A nanobody against a Rhizobium putative quinol monooxygenase

How do you grip a surface that offers mostly carbon? This site on a putative quinol monooxygenase from Rhizobium is largely helical, with exposed aliphatic side chains (L59, L62, V69, L73) beside residues that have little or no side chain (G67, A70, G71, A74). Charged residues, including K10, R58 and D66, lie around them. A binder has to fit this uneven, greasy surface while finding partners for any polar groups it buries.

The target sequence is: MVRLKIHPGKLDEFKRIAADSIRVAREKDTGTIRYDIFLNDNETEAVVYEEFANPAARLEHLANLDGNVAGMLAIVDMQAVVSF

The starting nanobody (VHH) is: QVQLQESGGGLVQAGGSLRLTCALSERSSSIYNLGWFRQPPGKEREFVASLVVKDGITHYTDSVKGRFTISRDNAENTLYLQMNSLKTEDTAVYYCAAFDINVLNGLNGYSYWGQGTQVTVSS

Backbone model:
């Protein structure tokens, strides 16, 4: 689980990148078991739930996201989160 | 383990320019992004610019677009931030950072951080 704090004024961009990232995981990933993104009630923070079959599946997922990783990192603050 | 070292900070007049340099101690194929952050006096650390290692695509925070340029040497162990048209609001400690896809626990957006270099813009 990864917690994100969305930069002020970047919600619409966040939603576009998030929607595209979910589509990429569904359409291109072969070993991604779960990839879900949830906004809190006031849409200032998000939680990403991700589960991969193995370490290679995670690397495949990051490669398929391509520029979406960098685009997301530019508009959020990512908090350290331990896997559950 | 990658160590990052910033240099090039200093005192500069508003409207002036500075070039920050970040030396990385080694290459790693697992580093996907390189970035610059800054911490203004009394404020939290904020994103400035990033560069995707694979294809060189860049991102900038809105307040620096058109004034700052992130770049990387062909030697690929050095990250730069060219800062033009500096404003007093750009005064901050500047940090370089690297995102390593293999660093899973304790992640704070980016995995490795430099010690920072002070930039002071006077009016």
């Amino acid at each position: 689980m990864v917690r994100l704090k969305i930069h002020p004024g970047k919600l619409d961009e966040f939603k576009r990148i998030a929607a595209d990232s979910i589509r990429v995981a569904r359409e291109k990933d072969t070993g991604t078991i779960r990839y879900d993104i949830f906004l809190n009630d006031n849409e200032t923070e998000a939680v990403v739930y991700e589960e991969f079959a193995n370490p290679a599946a995670r690397l495949e997922h990051l490669a398929n996201l391509d520029g979406n990783v960098a685009g997301m990192l530019a508009i959020v603050d990512m908090q350290a989160v331990v896997s559950f | 383990q990658v160590q990052l070292q910033e240099s090039g900070g200093g005192l500069v007049q508003a409207g002036g320019s500075l070039r920050l340099t970040c030396a990385l101690s080694e290459r790693s194929s697992s580093i996907y992004n390189l970035g610059w952050f800054r911490q203004p006096p009394g404020k939290e650390r904020e994103f400035v610019a990033s560069l995707v290692v694979k294809d060189g695509i860049t991102h900038y925070t809105d307040s620096v677009k058109g004034r700052f340029t992130i770049s990387r040497d062909n030697a690929e162990n050095t990250l730069y931030l060219q800062m033009n048209s500096l404003k007093t609001e750009d005064t901050a400690v500047y940090y370089c950072a690297a995102f390593d896809i293999n660093v899973l626990n304790g992640l704070n957006g980016y995995s490795y951080w430099g010690q920072g270099t002070q930039v002071t813009v006077s009016s």

Numbering runs sequentially along each chain and follows no antibody scheme. All structures and binding effects here are model predictions, and experiments might show something different.

At the outset, the binder's CDR1 sets Y32 against target L62 and N33 against target A70. In CDR2, H59 covers target A70, G71 and A74, while K54 forms a salt bridge with target D66. CDR3 brings F99 to target L73, I101 to target L59 and L62, and L104 to target R58. From the framework, F47 meets target A74 and D62 pairs with target K10. Every mutation is in the binder, and each trial is compared with the baseline, the best design up to that point.

1. N33R is predicted to destabilize the complex severely. The CDR1 asparagine rests against target A70, and with arginine in its place the model cannot dock the nanobody reliably. A long, charged side chain is probably hard to accommodate over an alanine methyl group, which offers nothing to compensate for lost water. The baseline stays.

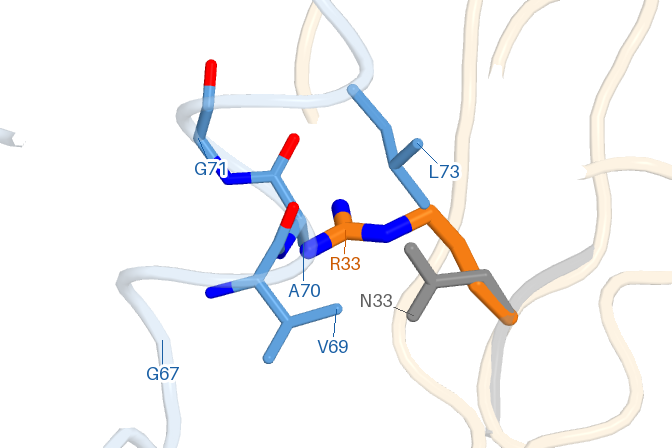
N33R laid onto the earlier pose near target A70 and L73, with the old side chain gray, the new one orange and target residues blue. Here and below, any dashes link polar atoms that lie close in one sampled model; the description keeps to bonds found in a majority of the models.

2. I101V/G106P/N108R/G109F, all in CDR3, scores far below the baseline. I101 had touched target L59 and L62 and made a backbone hydrogen bond to target R58, whereas the other positions only grazed target L73, M78 or A80. The variant has no dependable binding mode. Shortening I101, adding a charge or replacing flexible glycines could each be responsible, and the set is dropped.

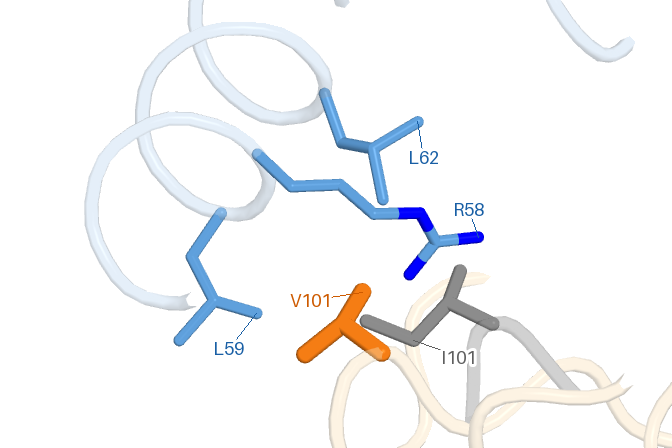
I101V with target R58, L59 and L62.

3. D55E/H59L/L107M/Y110M is computed to be strongly unfavorable, and its placement on the target becomes uncertain. In CDR2, glutamate retains the negative charge that D55 held near target D66, and leucine replaces the ring lying across target A70, G71 and A74. The CDR3 residues L107 and Y110 had little or no contact. The blame cannot be assigned, and none of these mutations is kept.

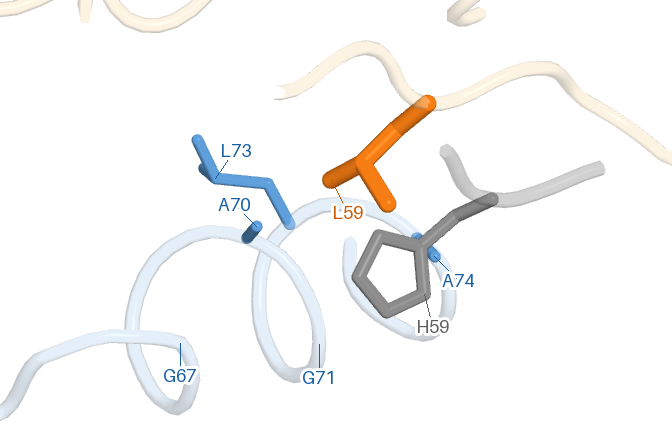
H59L with target A70, G71 and A74.

4. For S50R, the predicted effect is large and negative. This CDR2 serine has no persistent target contact, yet arginine leaves the model unable to settle on a complex. The likely problem is bulk and charge introduced where only a small residue fits. Serine stays.

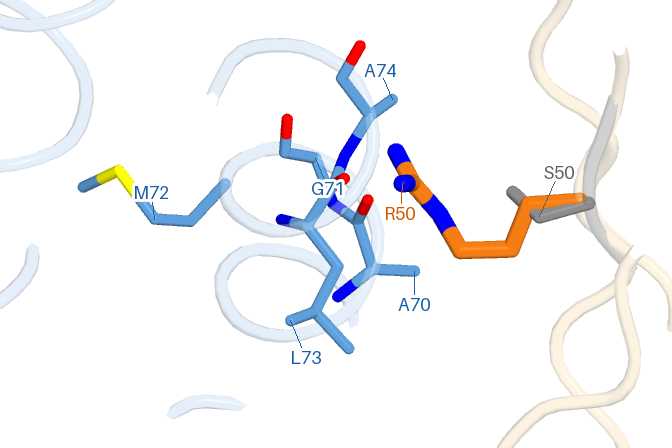
S50R superimposed on the earlier pose, near target A70 through A74.

5. Y32L also scores far below the baseline. The CDR1 tyrosine leans on target L62, and although leucine against leucine sounds reasonable, no convincing arrangement emerges. Hydrophobicity alone seems insufficient here, perhaps because the reach and flat face of a ring matter. Tyrosine is retained.

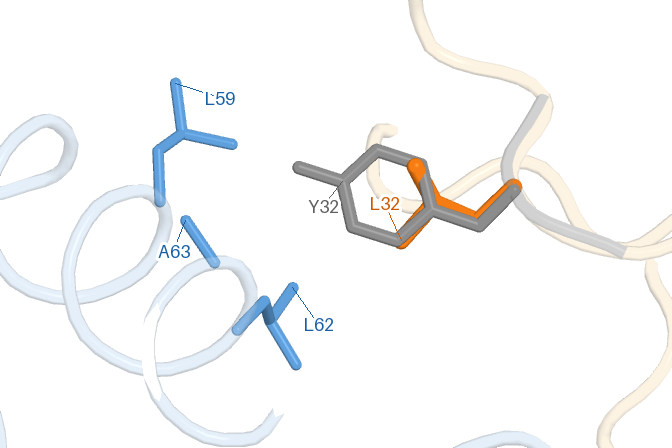
Y32L placed on the earlier pose beside target L59, L62 and A63.

6. N102I is computed to be roughly neutral. The CDR3 asparagine only brushes target R58 and L59, while isoleucine settles against L59, and binder Y32 picks up target A70. The nonpolar pairing makes chemical sense, but brings no clear predicted gain, so the baseline is unchanged.

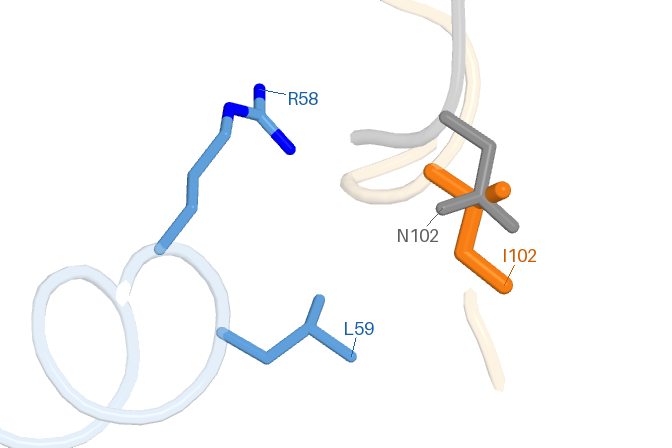
N102I with target R58 and L59.

7. N33M is predicted to stabilize the complex. Methionine contacts target A70 just as asparagine did, so the difference probably lies in the character of the contact: a flexible, nonpolar chain replaces an amide that is costly to bury. Since arginine is also long and flexible, trial 1 suggests that being uncharged is important. N33M enters the baseline.

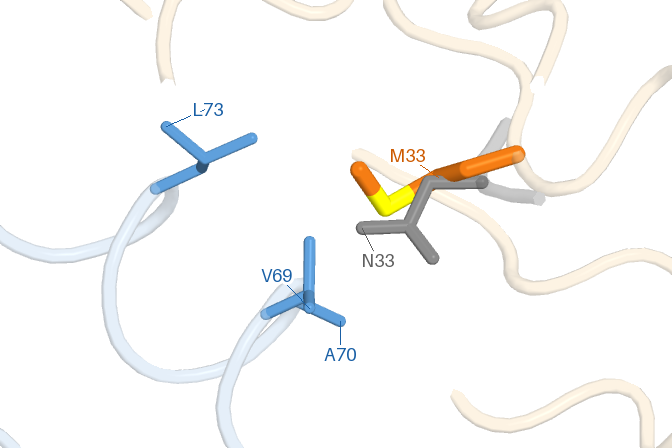
N33M with target V69, A70 and L73.

8. F99L is computed to be highly unfavorable. In the new baseline this CDR3 phenylalanine spans target V69 and L73, but the leucine variant cannot be positioned with any certainty. The smaller side chain presumably fails to fill the space against those residues. F99 remains.

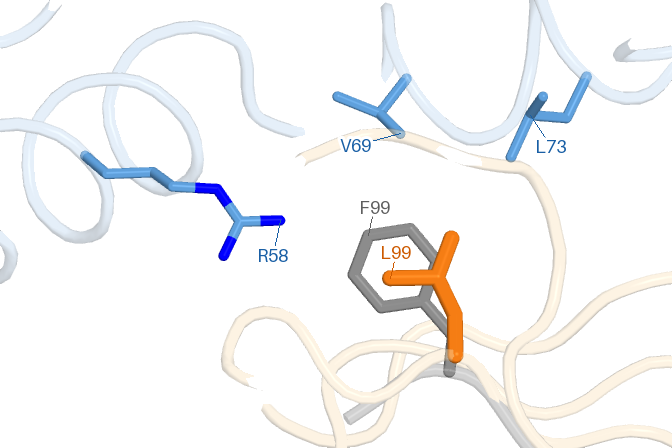
F99L with target R58, V69 and L73.

9. The predicted effect of H59D is sharply negative. The histidine's contacts with target A70, G71 and A74 give way to an ill-defined complex. That patch has no positive charge to offer a carboxylate, so aspartate probably pays for desolvation while covering less surface. The mutation is discarded.

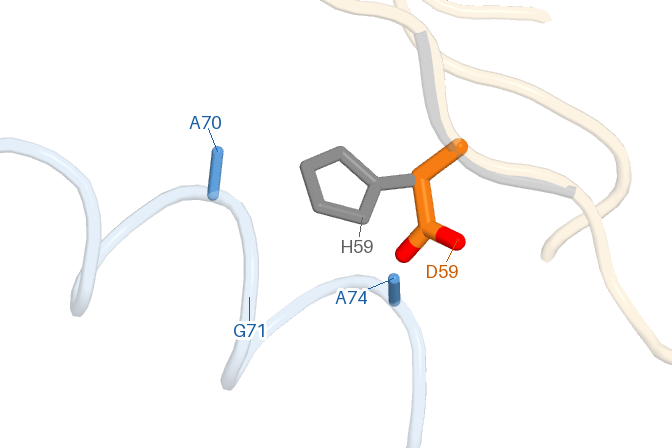
H59D overlaid on the earlier pose at target A70, G71 and A74.

10. F99I scores well below the baseline, by a large margin. Like leucine, isoleucine yields no reliable docking in place of the ring's contacts with target V69 and L73. Both aliphatic shapes failing points to a need for the size or flatness of phenylalanine, which is kept.

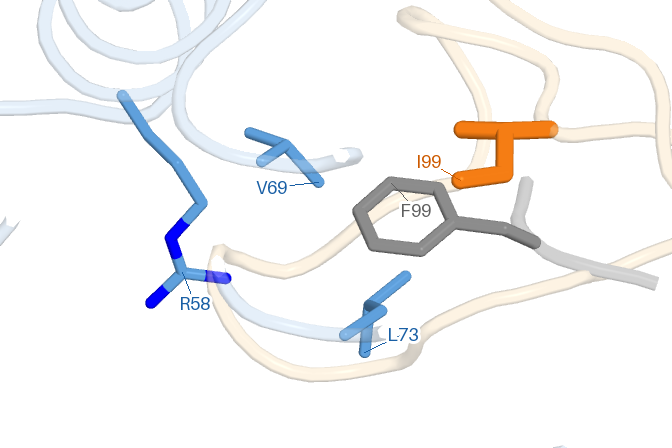
F99I with target R58, V69 and L73.

11. Y110S is predicted to destabilize the complex greatly, leaving no well-defined binding mode. The contacts do not explain this, since the CDR3 tyrosine makes no consistent contact with the target in this baseline. It may support the loop's conformation, an idea compatible with trial 3 but not proven by it. Y110 stays.

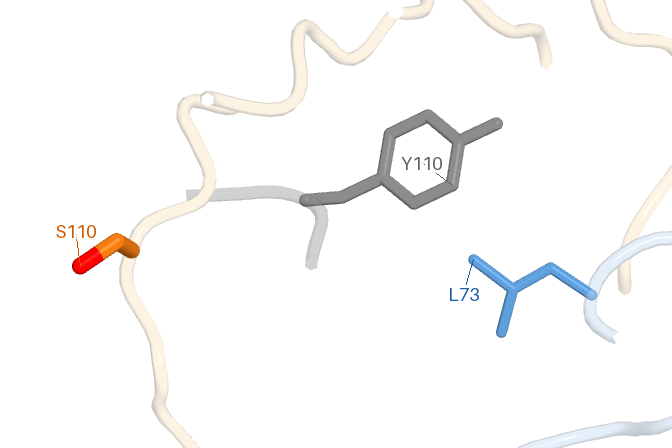
Y110S mapped onto the earlier pose near target L73.

12. H59V is computed to be unfavorable, though less drastically than H59D. Valine holds on to target A70 and G71 but misses A74. The nanobody shifts, with binder Y32 now touching target L62 and hydrogen bonding to its backbone, and binder I57 meeting target G67. These gains evidently do not compensate. Histidine, which seems to cover this flat patch better than any replacement tried, is retained.

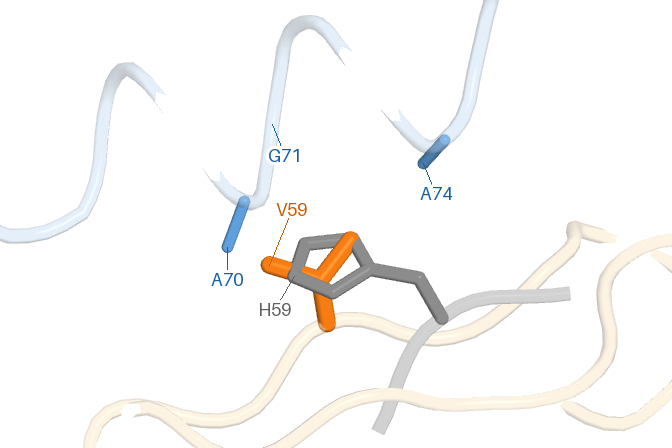
H59V with target A70, G71 and A74.

13. Y32W scores about level with the baseline. Here tyrosine hydrogen bonds to the backbone of target D66 and touches V69, whereas tryptophan only skims target L62. The contacts alone would suggest a loss, so they do not account for the tie. Set beside Y32L, tried on the earlier baseline, the result suggests that an aromatic ring matters more than this particular hydrogen bond. Tyrosine stays.

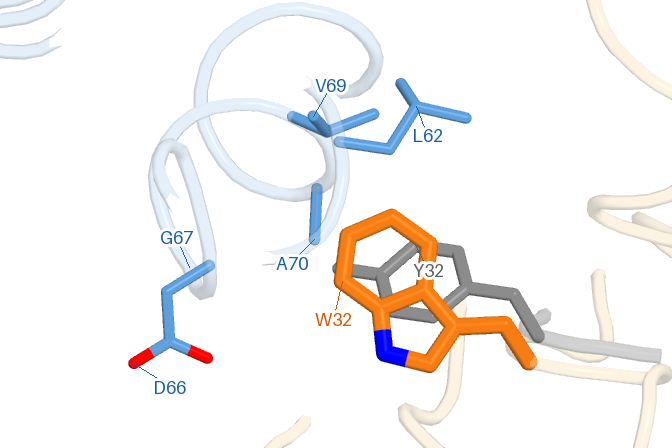
Y32W with target L62, D66, V69 and A70.

14. V52S has a strongly negative predicted effect. The CDR2 valine makes only glancing contact with target A70, yet with serine the model finds no trustworthy complex. So slight a contact hardly explains the result, and valine may instead brace the neighboring binder side chains. It is left in place.

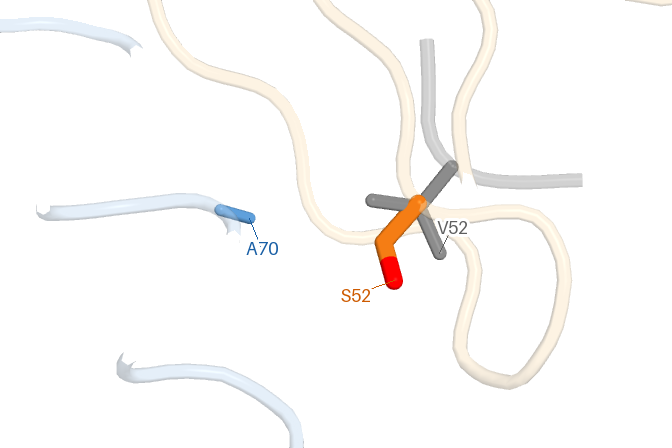
V52S with target A70.

15. N105Y is computed to be favorable. Neither asparagine nor tyrosine holds a steady target contact at this CDR3 position, and the changes appear elsewhere. Binder N108 now lies against target L73 and hydrogen bonds to its backbone, and binder Y32 gains target A70, while binder H59 loses target G71. The benefit may be indirect, through the way the loop sits. N105Y joins N33M in the baseline.

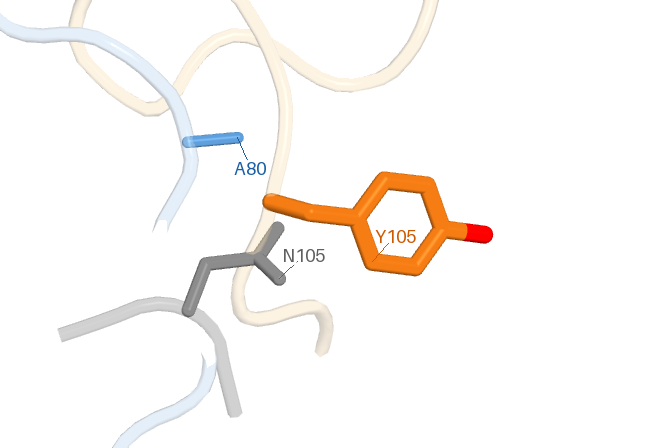
N105Y with target A80.

16. I101L leaves predicted stability essentially unchanged. Isoleucine in this baseline touches target L59, while leucine moves to target L62 and makes a backbone hydrogen bond to R58. Meanwhile, binder M33 and N108 lose their hold on target L73. It looks like an even trade, and the mutation is not adopted.

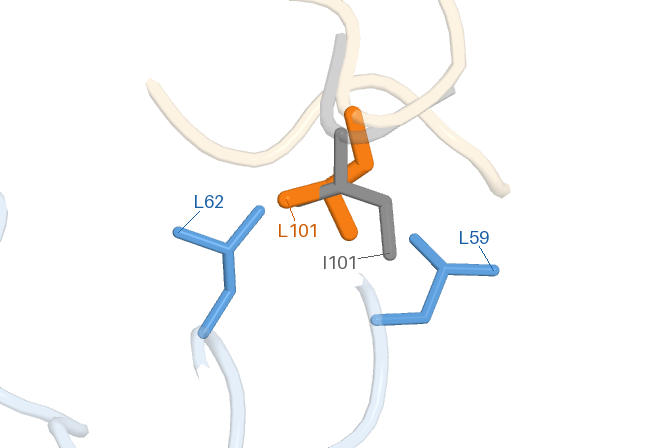
I101L with target L59 and L62.

17. I101L/N102L/V103L/L104P scores above the baseline. In this stretch of CDR3, L101 now reaches both target L59 and L62, and L102 turns a marginal contact with L59 into a firm one. Both L101 and the previously unengaged position 103 make backbone hydrogen bonds to target R58, although P104 gives up most of the old leucine's contact with it. Elsewhere, binder H59 regains target G71, F99 meets target V69 and Y105 reaches target V2, while N108 loses its interactions with target L73 and V76. Proline may stiffen the loop in a shape that presents the leucines well. Since I101L alone is neutral, the gain seems to need some of its companions, but none can be credited individually. The whole set is carried forward.

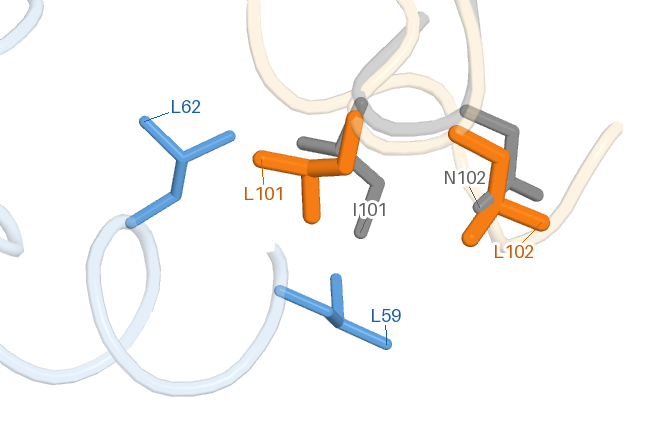
I101L and N102L with target L59 and L62.

The best design overall is N33M/I101L/N102L/V103L/L104P/N105Y. It scores far above the starting nanobody, and its interface is predicted with confidence.

Its sequence is: QVQLQESGGGLVQAGGSLRLTCALSERSSSIYMLGWFRQPPGKEREFVASLVVKDGITHYTDSVKGRFTISRDNAENTLYLQMNSLKTEDTAVYYCAAFDLLLPYGLNGYSYWGQGTQVTVSS

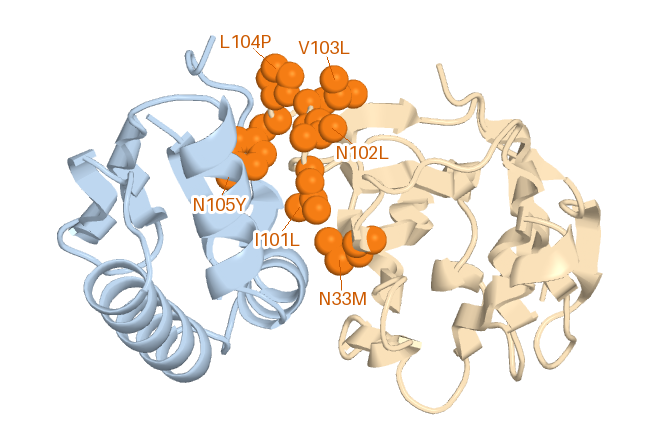
The final complex, with the target pale blue, the binder pale orange and the side chains that differ from the start as orange spheres.

For this target, the predictions favor broad nonpolar coverage with polar contacts around it. The core calls for an aromatic residue at binder position 32, methionine at 33 against target A70, histidine at 59 across target A70, G71 and A74, and phenylalanine at 99 against target V69 and L73. In CDR3, they favor leucines at 101 and 102 against target L59 and L62, as part of a segment with L103 and P104 whose backbone engages target R58. Tyrosine is preferred at 105, where it ends up against target V2 and M78, with binder N108 bonding to the M78 backbone. Binder F47 and the salt bridges from binder K54 to target D66 and binder D62 to target K10 persist, though they are never tested by mutation.

The predictions argue against putting arginine at binder position 33 or 50, aspartate at 59, or smaller aliphatic side chains in place of the rings at 32, 59 and 99. They also favor keeping V52 and Y110, where serine is computed to be very costly even though those residues scarcely meet the target.